# Nanobody replacements at the interface with Alkalimonas Rof

The target is the transcriptional antiterminator Rof from Alkalimonas: MIIDCDQHDWVEIFCLRRQLLLLNLLDGTALTVRATDTRNTVEQEYLLCETASGERAIPMLAIASIQPLHDCGQTDGEAIQLKLQEAPK

The starting nanobody, numbered sequentially along its chain: EVQLVESGGGLVQPGGSLRLSCTTSTSLSRFVQSGWYRQAPGKQRELVASISSDGNTFYADSMKGRFTISRDNARNTVFLEMNNLTTEDTAVYYCNAVEVFGLDYAPRYWGQGTQVTVSS

Modelled complex:
């Protein structure tokens, strides 16, 4: 399972900018993080991020949407919808 | 202390419509996002729709075209208009809102829930 190419581009931009993000997770929780990188394994894709408790890897499959924020906490543009698609093989 | 109060739920026939309201005890401008989740019996809670502080909306795929989220900042109220309801829409609908204070500090507030039942 992988995310769409367009969402990959936005996630890469967030990582390059070290963007503050509000993550809406599939389980209904909210988490603010600072994007740092991505990591792909053969099993799944991860967003690497900085949290208050240290660095975390969050499975892309656990994320319903990503809302980029300015450092002040205000929204910075549109939220990104993550839609899963089957990996090509 | 943030309080969210839902109203507008009830019993409706398939194909019918309902409008849910959620009134907050404080200014909606405090929240980065507000919106609706739902939970059907025996199922996990799921996101239905959200609206960001800049007005951008998000809808889960199964709700697109049928549901509309909106807000009225002057009345501190978030609305969910639901059309073409089916029995699969039967659930408790929860209003929610999120503030952001910093890393790991984004509290989400929940209402008590309002029951929507779609049955003939």
């Amino acid at each position: 399972m992988i995310i769409d190419c367009d969402q990959h581009d936005w996630v890469e931009i967030f990582c390059l900018r070290r963007q503050l993000l509000l993550l809406n997770l599939l389980d209904g929780t909210a988490l603010t993080v600072r994007a740092t990188d991505t990591r792909n394994t053969v099993e799944q894709e991860y967003l690497l991020c900085e949290t208050a408790s240290g660095e975390r890897a969050i499975p892309m499959l656990a994320i319903a949407s990503i809302q980029p924020l300015h450092d002040c906490g205000q929204t910075d543009g549109e939220a990104i919808q993550l839609k899963l698609q089957e990996a090509p093989k | 202390e943030v309080q969210l109060v839902e109203s507008g739920g009830g019993l409706v026939q398939p194909g019918g419509s309902l409008r849910l309201s959620c009134t907050t005890s404080t200014s909606l401008s405090r929240f980065v996002q507000s919106g609706w989740y739902r939970q059907a019996p025996g199922k996990q809670r799921e996101l239905v729709a959200s609206i960001s502080s800049d007005g951008n909306t998000f809808y889960a795929d199964s709700m697109k075209g049928r549901f509309t989220i909106s807000r009225d900042n002057a009345r501190n109220t978030v609305f969910l208009e639901m059309n073409n309801l089916t029995t699969e829409d039967t659930a408790v609908y929860y209003c929610n809102a999120v503030e952001v204070f910093g890393l790991d500090y984004a509290p989400r507030y929940w209402g008590q829930g309002t029951q929507v039942t779609v049955s003939s």

All structures and effects on binding here are a model's predictions, not measurements.

## Residue 106 and the CDR2 and CDR3 contacts

With Ala106→Val, the binder is predicted to bind the target less avidly than the starting design does. Ala106, in CDR3, rests against target Thr32. The valine mutant has no reliably modelled pose, so contacts cannot explain the decline. The starting design remains the template, meaning the best design so far.

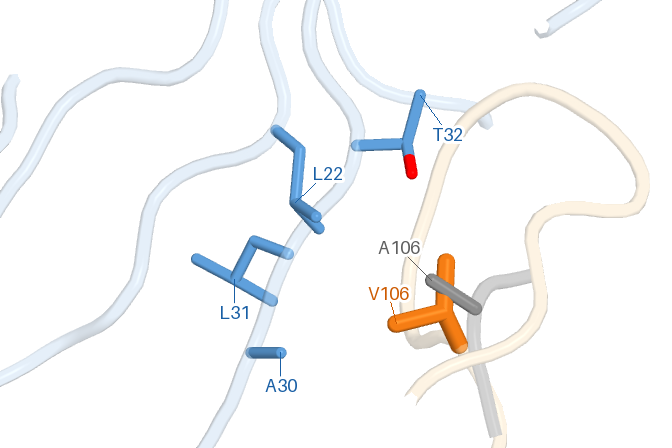
Ala106→Val near target Ala30, Leu31 and Thr32, with the old side chain gray, the new one orange and target residues blue. Each close-up shows one of several predicted models, with close polar atoms joined by dashes; the discussion ignores those that don't recur across predictions.

Following Asp54→Glu, Phe58→Leu, Leu103→Ile and Ala106→Thr together, the complex is predicted to be more stable. In CDR2, Glu54 keeps the hydrogen bond to target Thr75, and Leu58 still meets target Gln81. In CDR3, Ile103 retains target Thr51 but trades Val33 and Ala52 for Leu20. Thr106 lies against target Ala30 and Leu31 and hydrogen-bonds to the backbone and side chain of Thr32. Its hydroxyl, which alanine and valine lack, plausibly helps, though no replacement can be credited alone. This mutant becomes the template.

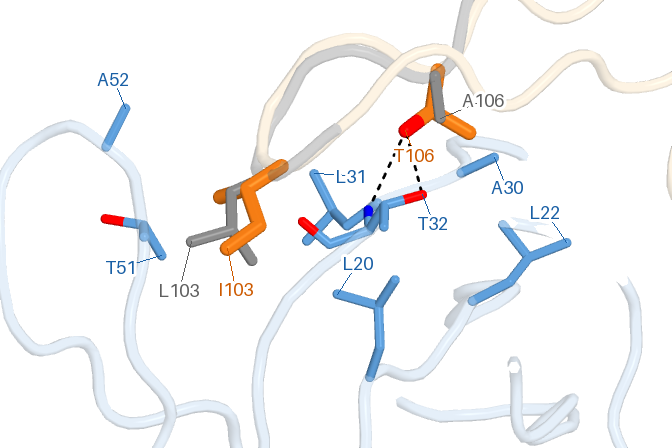
Leu103→Ile and Ala106→Thr with target Leu20, Ala30, Leu31, Thr32 and Thr51.

## CDR2 and the target's Gln67–Gln81 stretch

Predicted binding strength for the Leu58→Arg mutant is far lower than for the template. Leucine sits against target Gln81, whereas arginine yields no trustworthy pose. A long, charged side chain may be hard to accommodate here, and leucine stays.

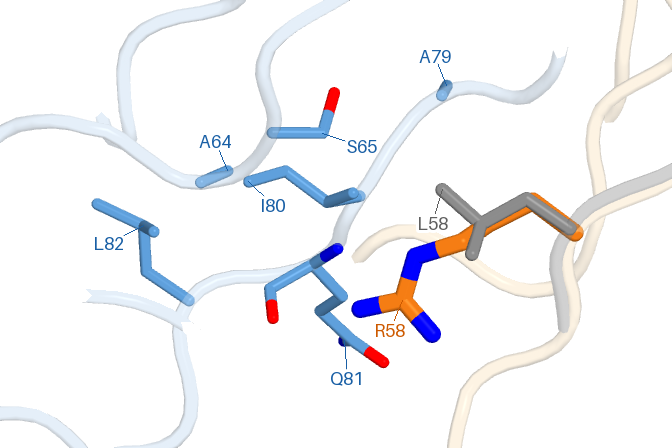
Leu58→Arg, laid onto the template's pose, near target Ala79, Ile80 and Gln81.

When Ser52→Asn is introduced into the template, modelled binding improves. Serine only grazes target Gln67 and Thr75. Asparagine lies against Thr75 and hydrogen-bonds to Gln67 and the Gly77 backbone, so its amide apparently bridges a target strand and loop. Nearby, binder Ser53 gains a hydrogen bond to target Thr75, Glu54 gains one to the Gly77 backbone, and Leu58 reaches Ile80. Asn52 is carried forward.

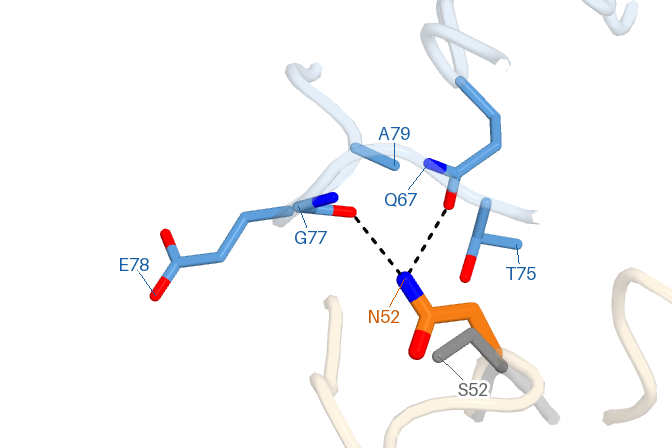
Ser52→Asn with target Gln67, Thr75 and Gly77.

With Asn52→Gly and Ser53→Asn, the binder is expected to bind much less avidly. Asn53 preserves serine's hydrogen bond to target Thr75, but Gly52 gives up the bonds to target Gln67 and Gly77. Binder Glu54 also loses hold of Thr75 and Gly77, and a new bond from binder Asn56 to Gln67 does not appear to compensate. The dismantled network is the likely cause, although the replacements are not separated. Neither is kept.

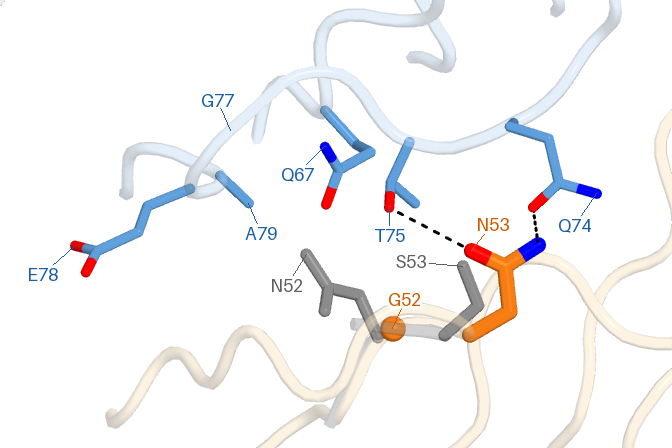
Asn52→Gly and Ser53→Asn near target Gln67, Thr75 and Gly77.

Following Leu58→Arg, this time with Asn52 present, the computed complex is much less stable. Leucine's packing against target Ile80 and Gln81 gives way to an uncertain pose. The added CDR2 hydrogen bonds seem unable to offset arginine here, and the template stands.

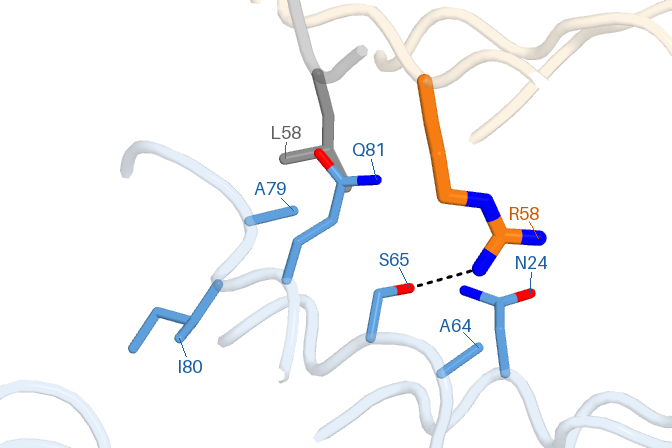
Leu58→Arg beside target Ala79, Ile80 and Gln81.

Predicted binding for the Asn56→Lys mutant is about level with the template. Both side chains touch target Glu78, and lysine forms no salt bridge despite the opposite charge. Solvent exposure may make that pairing worth little. Asn56 stays.

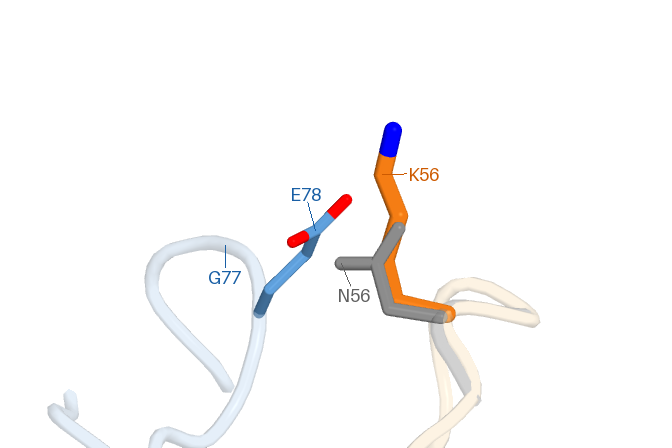
Asn56→Lys next to target Gly77 and Glu78.

## The packing sites at 103 and 58

When Ile103→Val is introduced, predicted binding declines. In the template, isoleucine contacts target Leu20, Thr51 and Ala52, while valine holds only Thr51. Being one carbon shorter, it probably cannot span this largely nonpolar patch. Ile103 is retained.

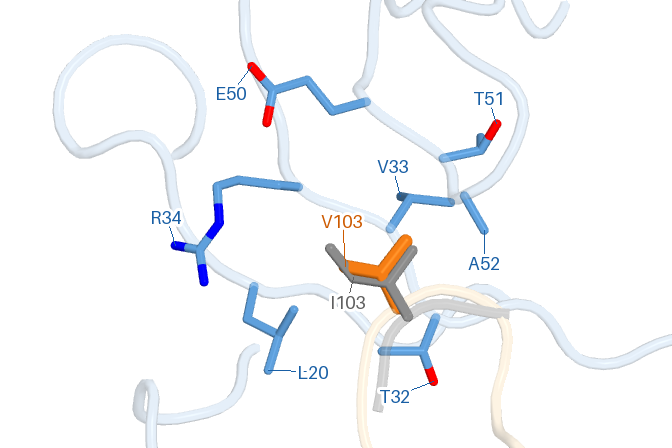
Ile103→Val with target Leu20, Thr51 and Ala52.

With Leu58→Phe and Thr106→Ala, both returns to starting residues, the binder is predicted to bind less avidly. Phenylalanine adds target Ser65 and Ala79 to leucine's Ile80 and Gln81, and binder Gln33 gains contact with target Gln67. Alanine, however, loses the hydrogen bonds to target Thr32 and only brushes the surface. Those bonds may outweigh the extra packing, though the pair is tested together. The template is unchanged.

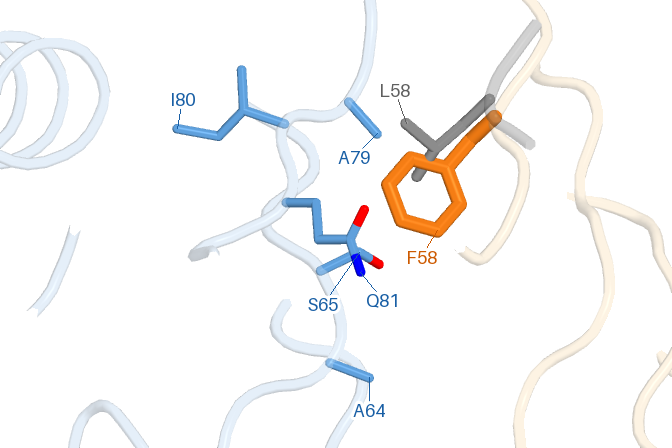
Leu58→Phe with target Ser65, Ala79, Ile80 and Gln81.

Following Asn56→Ser, Leu58→Ser, Tyr59→Ser and Ile103→Phe, the complex is expected to be far less stable. Contacts at CDR2 positions 56 and 59 hardly change. Ser58 loses target Ile80, instead touching Ala79 and hydrogen-bonding to Gln81. Phe103 spreads onto target Thr32, Val33 and Glu50, but binder Asp104 loses hydrogen bonds to the Thr32 and Ala52 backbones, and binder Val100 leaves target Leu22. The ring may displace CDR3, though blame cannot be assigned to one replacement. All four are dropped.

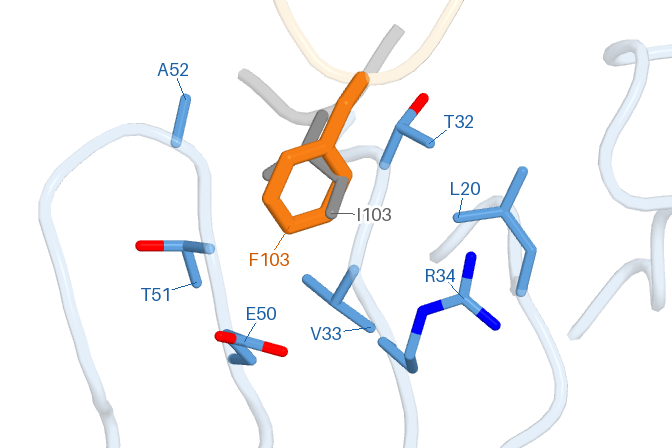
Ile103→Phe among target Leu20, Thr32, Val33, Glu50, Thr51 and Ala52.

Binding for the mutant with Leu58→Asn and Ile103→Leu is predicted to be weaker than for the template. Polar Asn58 merely skims target Ile80 and Gln81, where leucine packs. Leu103 keeps target Thr51 and Ala52 but exchanges Leu20 for Thr32 and Val33. Either shift could be responsible, and neither replacement is kept.

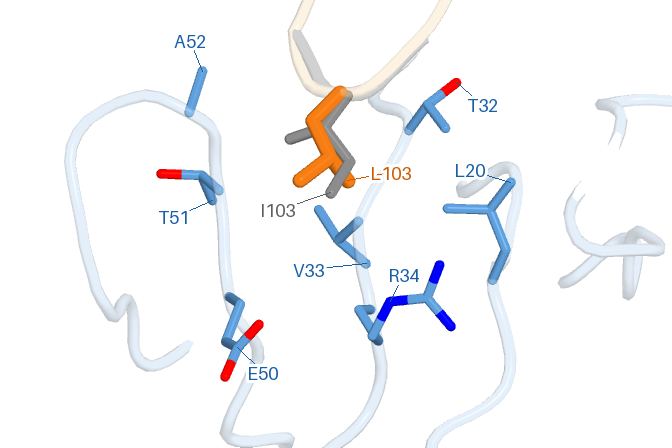
Ile103→Leu near target Leu20, Thr32, Val33, Thr51 and Ala52.

## CDR3 along the target's strands

When Gly102→Ala is introduced, modelled binding holds steady. Both residues make only glancing contact with target Thr32, so the added methyl group seems to have little to grip or clash with. Gly102 stays.

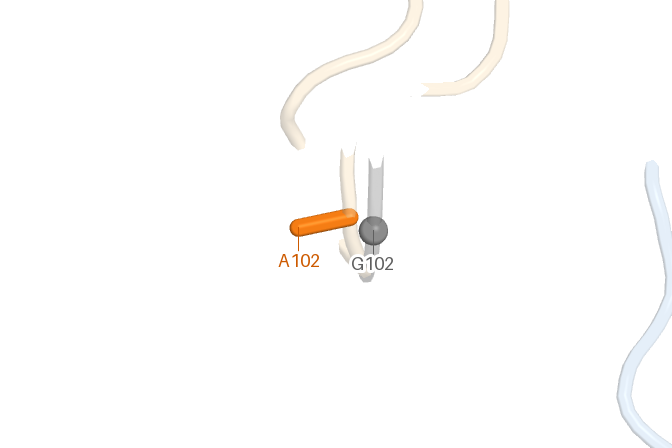
Gly102→Ala, with no target residue close enough to be drawn.

With Arg108→Ile, the binder is predicted to bind more avidly. Arginine hydrogen-bonds to target Asn24 and the Gly28 backbone and rests on Ala30. Isoleucine keeps only Ala30, while the binder's framework residue Trp110 picks up a bond to the Gly28 backbone. A compact nonpolar side chain may let this edge settle closer, making arginine's bonds dispensable. This mutant is the new template.

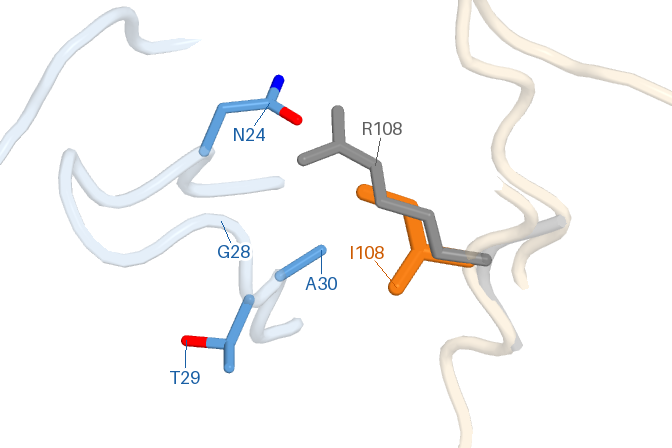
Arg108→Ile with target Asn24, Gly28, Thr29 and Ala30.

Following Val100→Thr and Pro107→Lys, the predicted complex is more stable. Threonine exchanges valine's packing on target Leu22, Thr32 and Leu69 for a hydrogen bond to Thr32. Position 107 has no lasting target contact either way, though removing proline could relax the loop. Binder Ile103 gains target Val33, Ile108 gains Thr29, and Asn56 bonds to the Gly77 backbone, while Asp104 stops packing on Ala52. The contributions cannot be separated, and both replacements join the template.

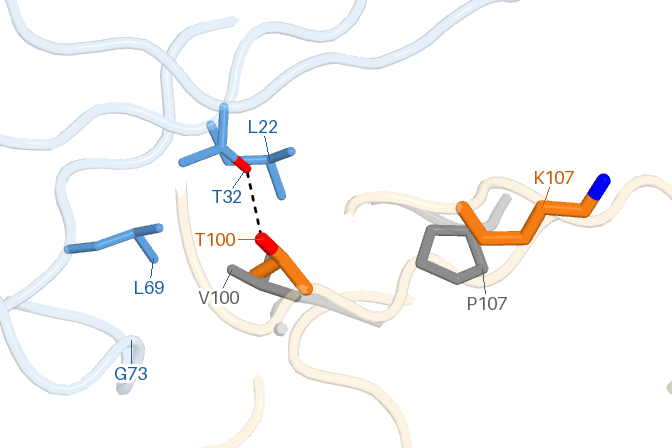
Val100→Thr and Pro107→Lys, shown with target Leu22, Thr32 and Leu69.

## CDR2 side chains and position 102

Computed binding strength for the Asn56→Met mutant is about the same as for the template. Methionine replaces the hydrogen bond to the target's Gly77 backbone with simple packing and still touches Glu78. As with lysine, this suggests a tolerant position. Asn56 remains.

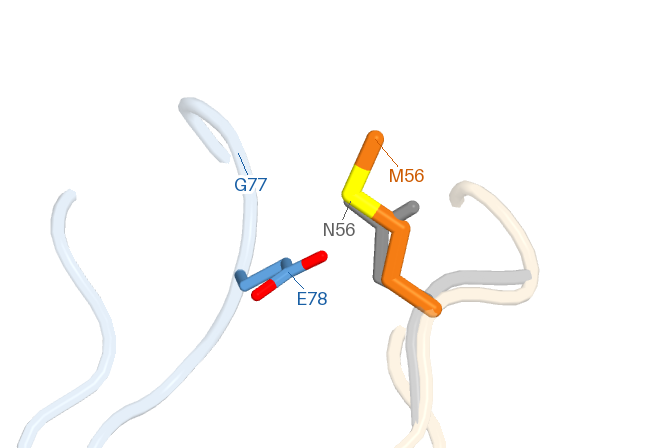
Asn56→Met beside target Gly77 and Glu78.

When Leu58→Ile and Gly102→Tyr are introduced, predicted binding declines sharply. Ile58 keeps target Ala79 and Gln81 but loses Ile80, and Tyr102 scarcely reaches target Thr32. Binder Asn52 stops packing on target Gln67 and Thr75, and Asn56 loses its Gly77 bond, despite some new contacts from binder Val32, Ile103 and Asp104. Isoleucine's branching may unsettle CDR2, or tyrosine's bulk may shift the binder. Neither is adopted.

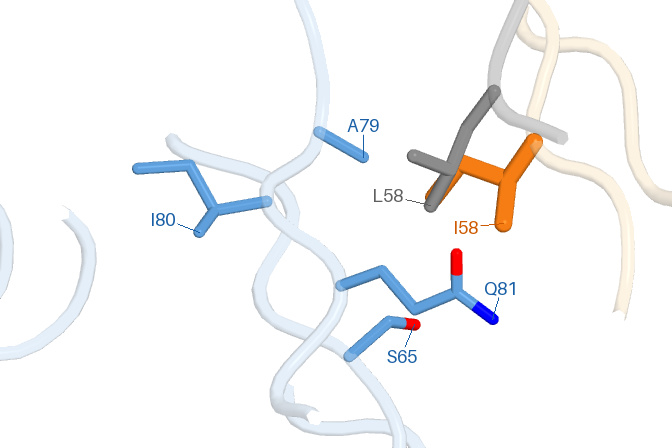
Leu58→Ile with target Ala79, Ile80 and Gln81.

With Asn52→Lys, the binder is expected to bind far less avidly. Asparagine links target Gln67, Thr75 and Gly77, whereas lysine leaves the model without a dependable pose. It is longer, charged and unable to accept hydrogen bonds, so it probably cannot stand in for the amide. Asn52 stays.

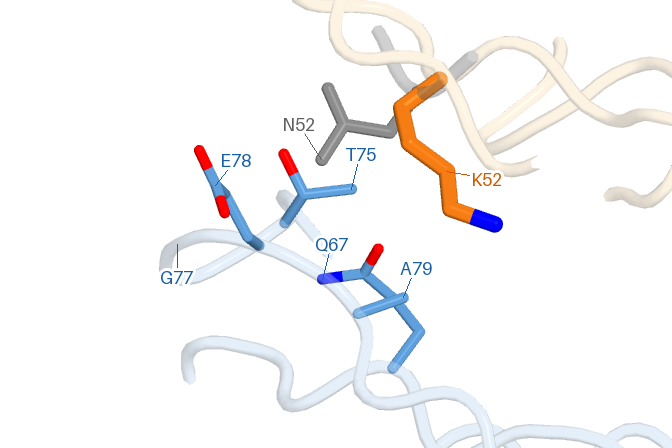
Asn52→Lys near target Gln67, Thr75 and Gly77.

Following Asn96→Thr and Gly102→Asn, the modelled complex is about equally stable. Position 96, at the base of CDR3, makes no persistent target contact with either residue, and Asn102, like glycine, only grazes target Thr32. Binder Asn56 loses its bond to target Gly77 at no evident cost. The template is kept.

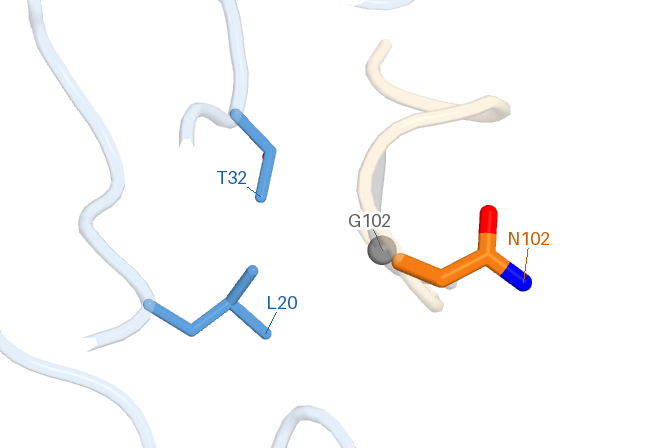
Gly102→Asn near target Leu20 and Thr32.

## The whole complex

The best design overall carries Ser52→Asn, Asp54→Glu, Phe58→Leu, Val100→Thr, Leu103→Ile, Ala106→Thr, Pro107→Lys and Arg108→Ile. It is predicted to bind far better than the starting nanobody, with a confidently modelled interface.

Its sequence is: EVQLVESGGGLVQPGGSLRLSCTTSTSLSRFVQSGWYRQAPGKQRELVASINSEGNTLYADSMKGRFTISRDNARNTVFLEMNNLTTEDTAVYYCNAVETFGIDYTKIYWGQGTQVTVSS

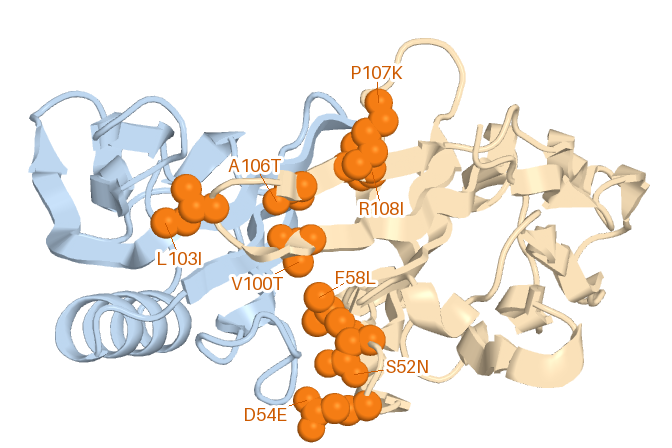
The final complex, with the target pale blue, the binder pale orange and side chains that differ from the start as orange spheres.

## What Rof wants from a binder

In CDR2, the predictions favor a short amide at 52, bridging target Gln67 and the Gly77 backbone, with polar Ser53 and Glu54 holding target Thr75. At 58 they favor leucine against target Ala79, Ile80 and Gln81.

In CDR3, they favor isoleucine at 103 across target Leu20, Val33, Thr51 and Ala52, and a compact nonpolar residue at 108 over target Thr29 and Ala30. Small hydroxyl side chains at 100 and 106 appear to suit target Thr32, though both threonines arrive alongside other replacements. Around this core, binder Gln33 bonds to target Asn24, Trp110 bonds to the Gly28 backbone, and Asp61 forms a salt bridge with Lys83.

The predictions argue against lysine at 52, arginine at 58, and valine at 103 or 106. Glycine at 52, phenylalanine at 103 and tyrosine at 102 are suspect, but appear only in combinations. Position 56 tolerates lysine or methionine, and 102 tolerates alanine or asparagine, with no expected gain in binding.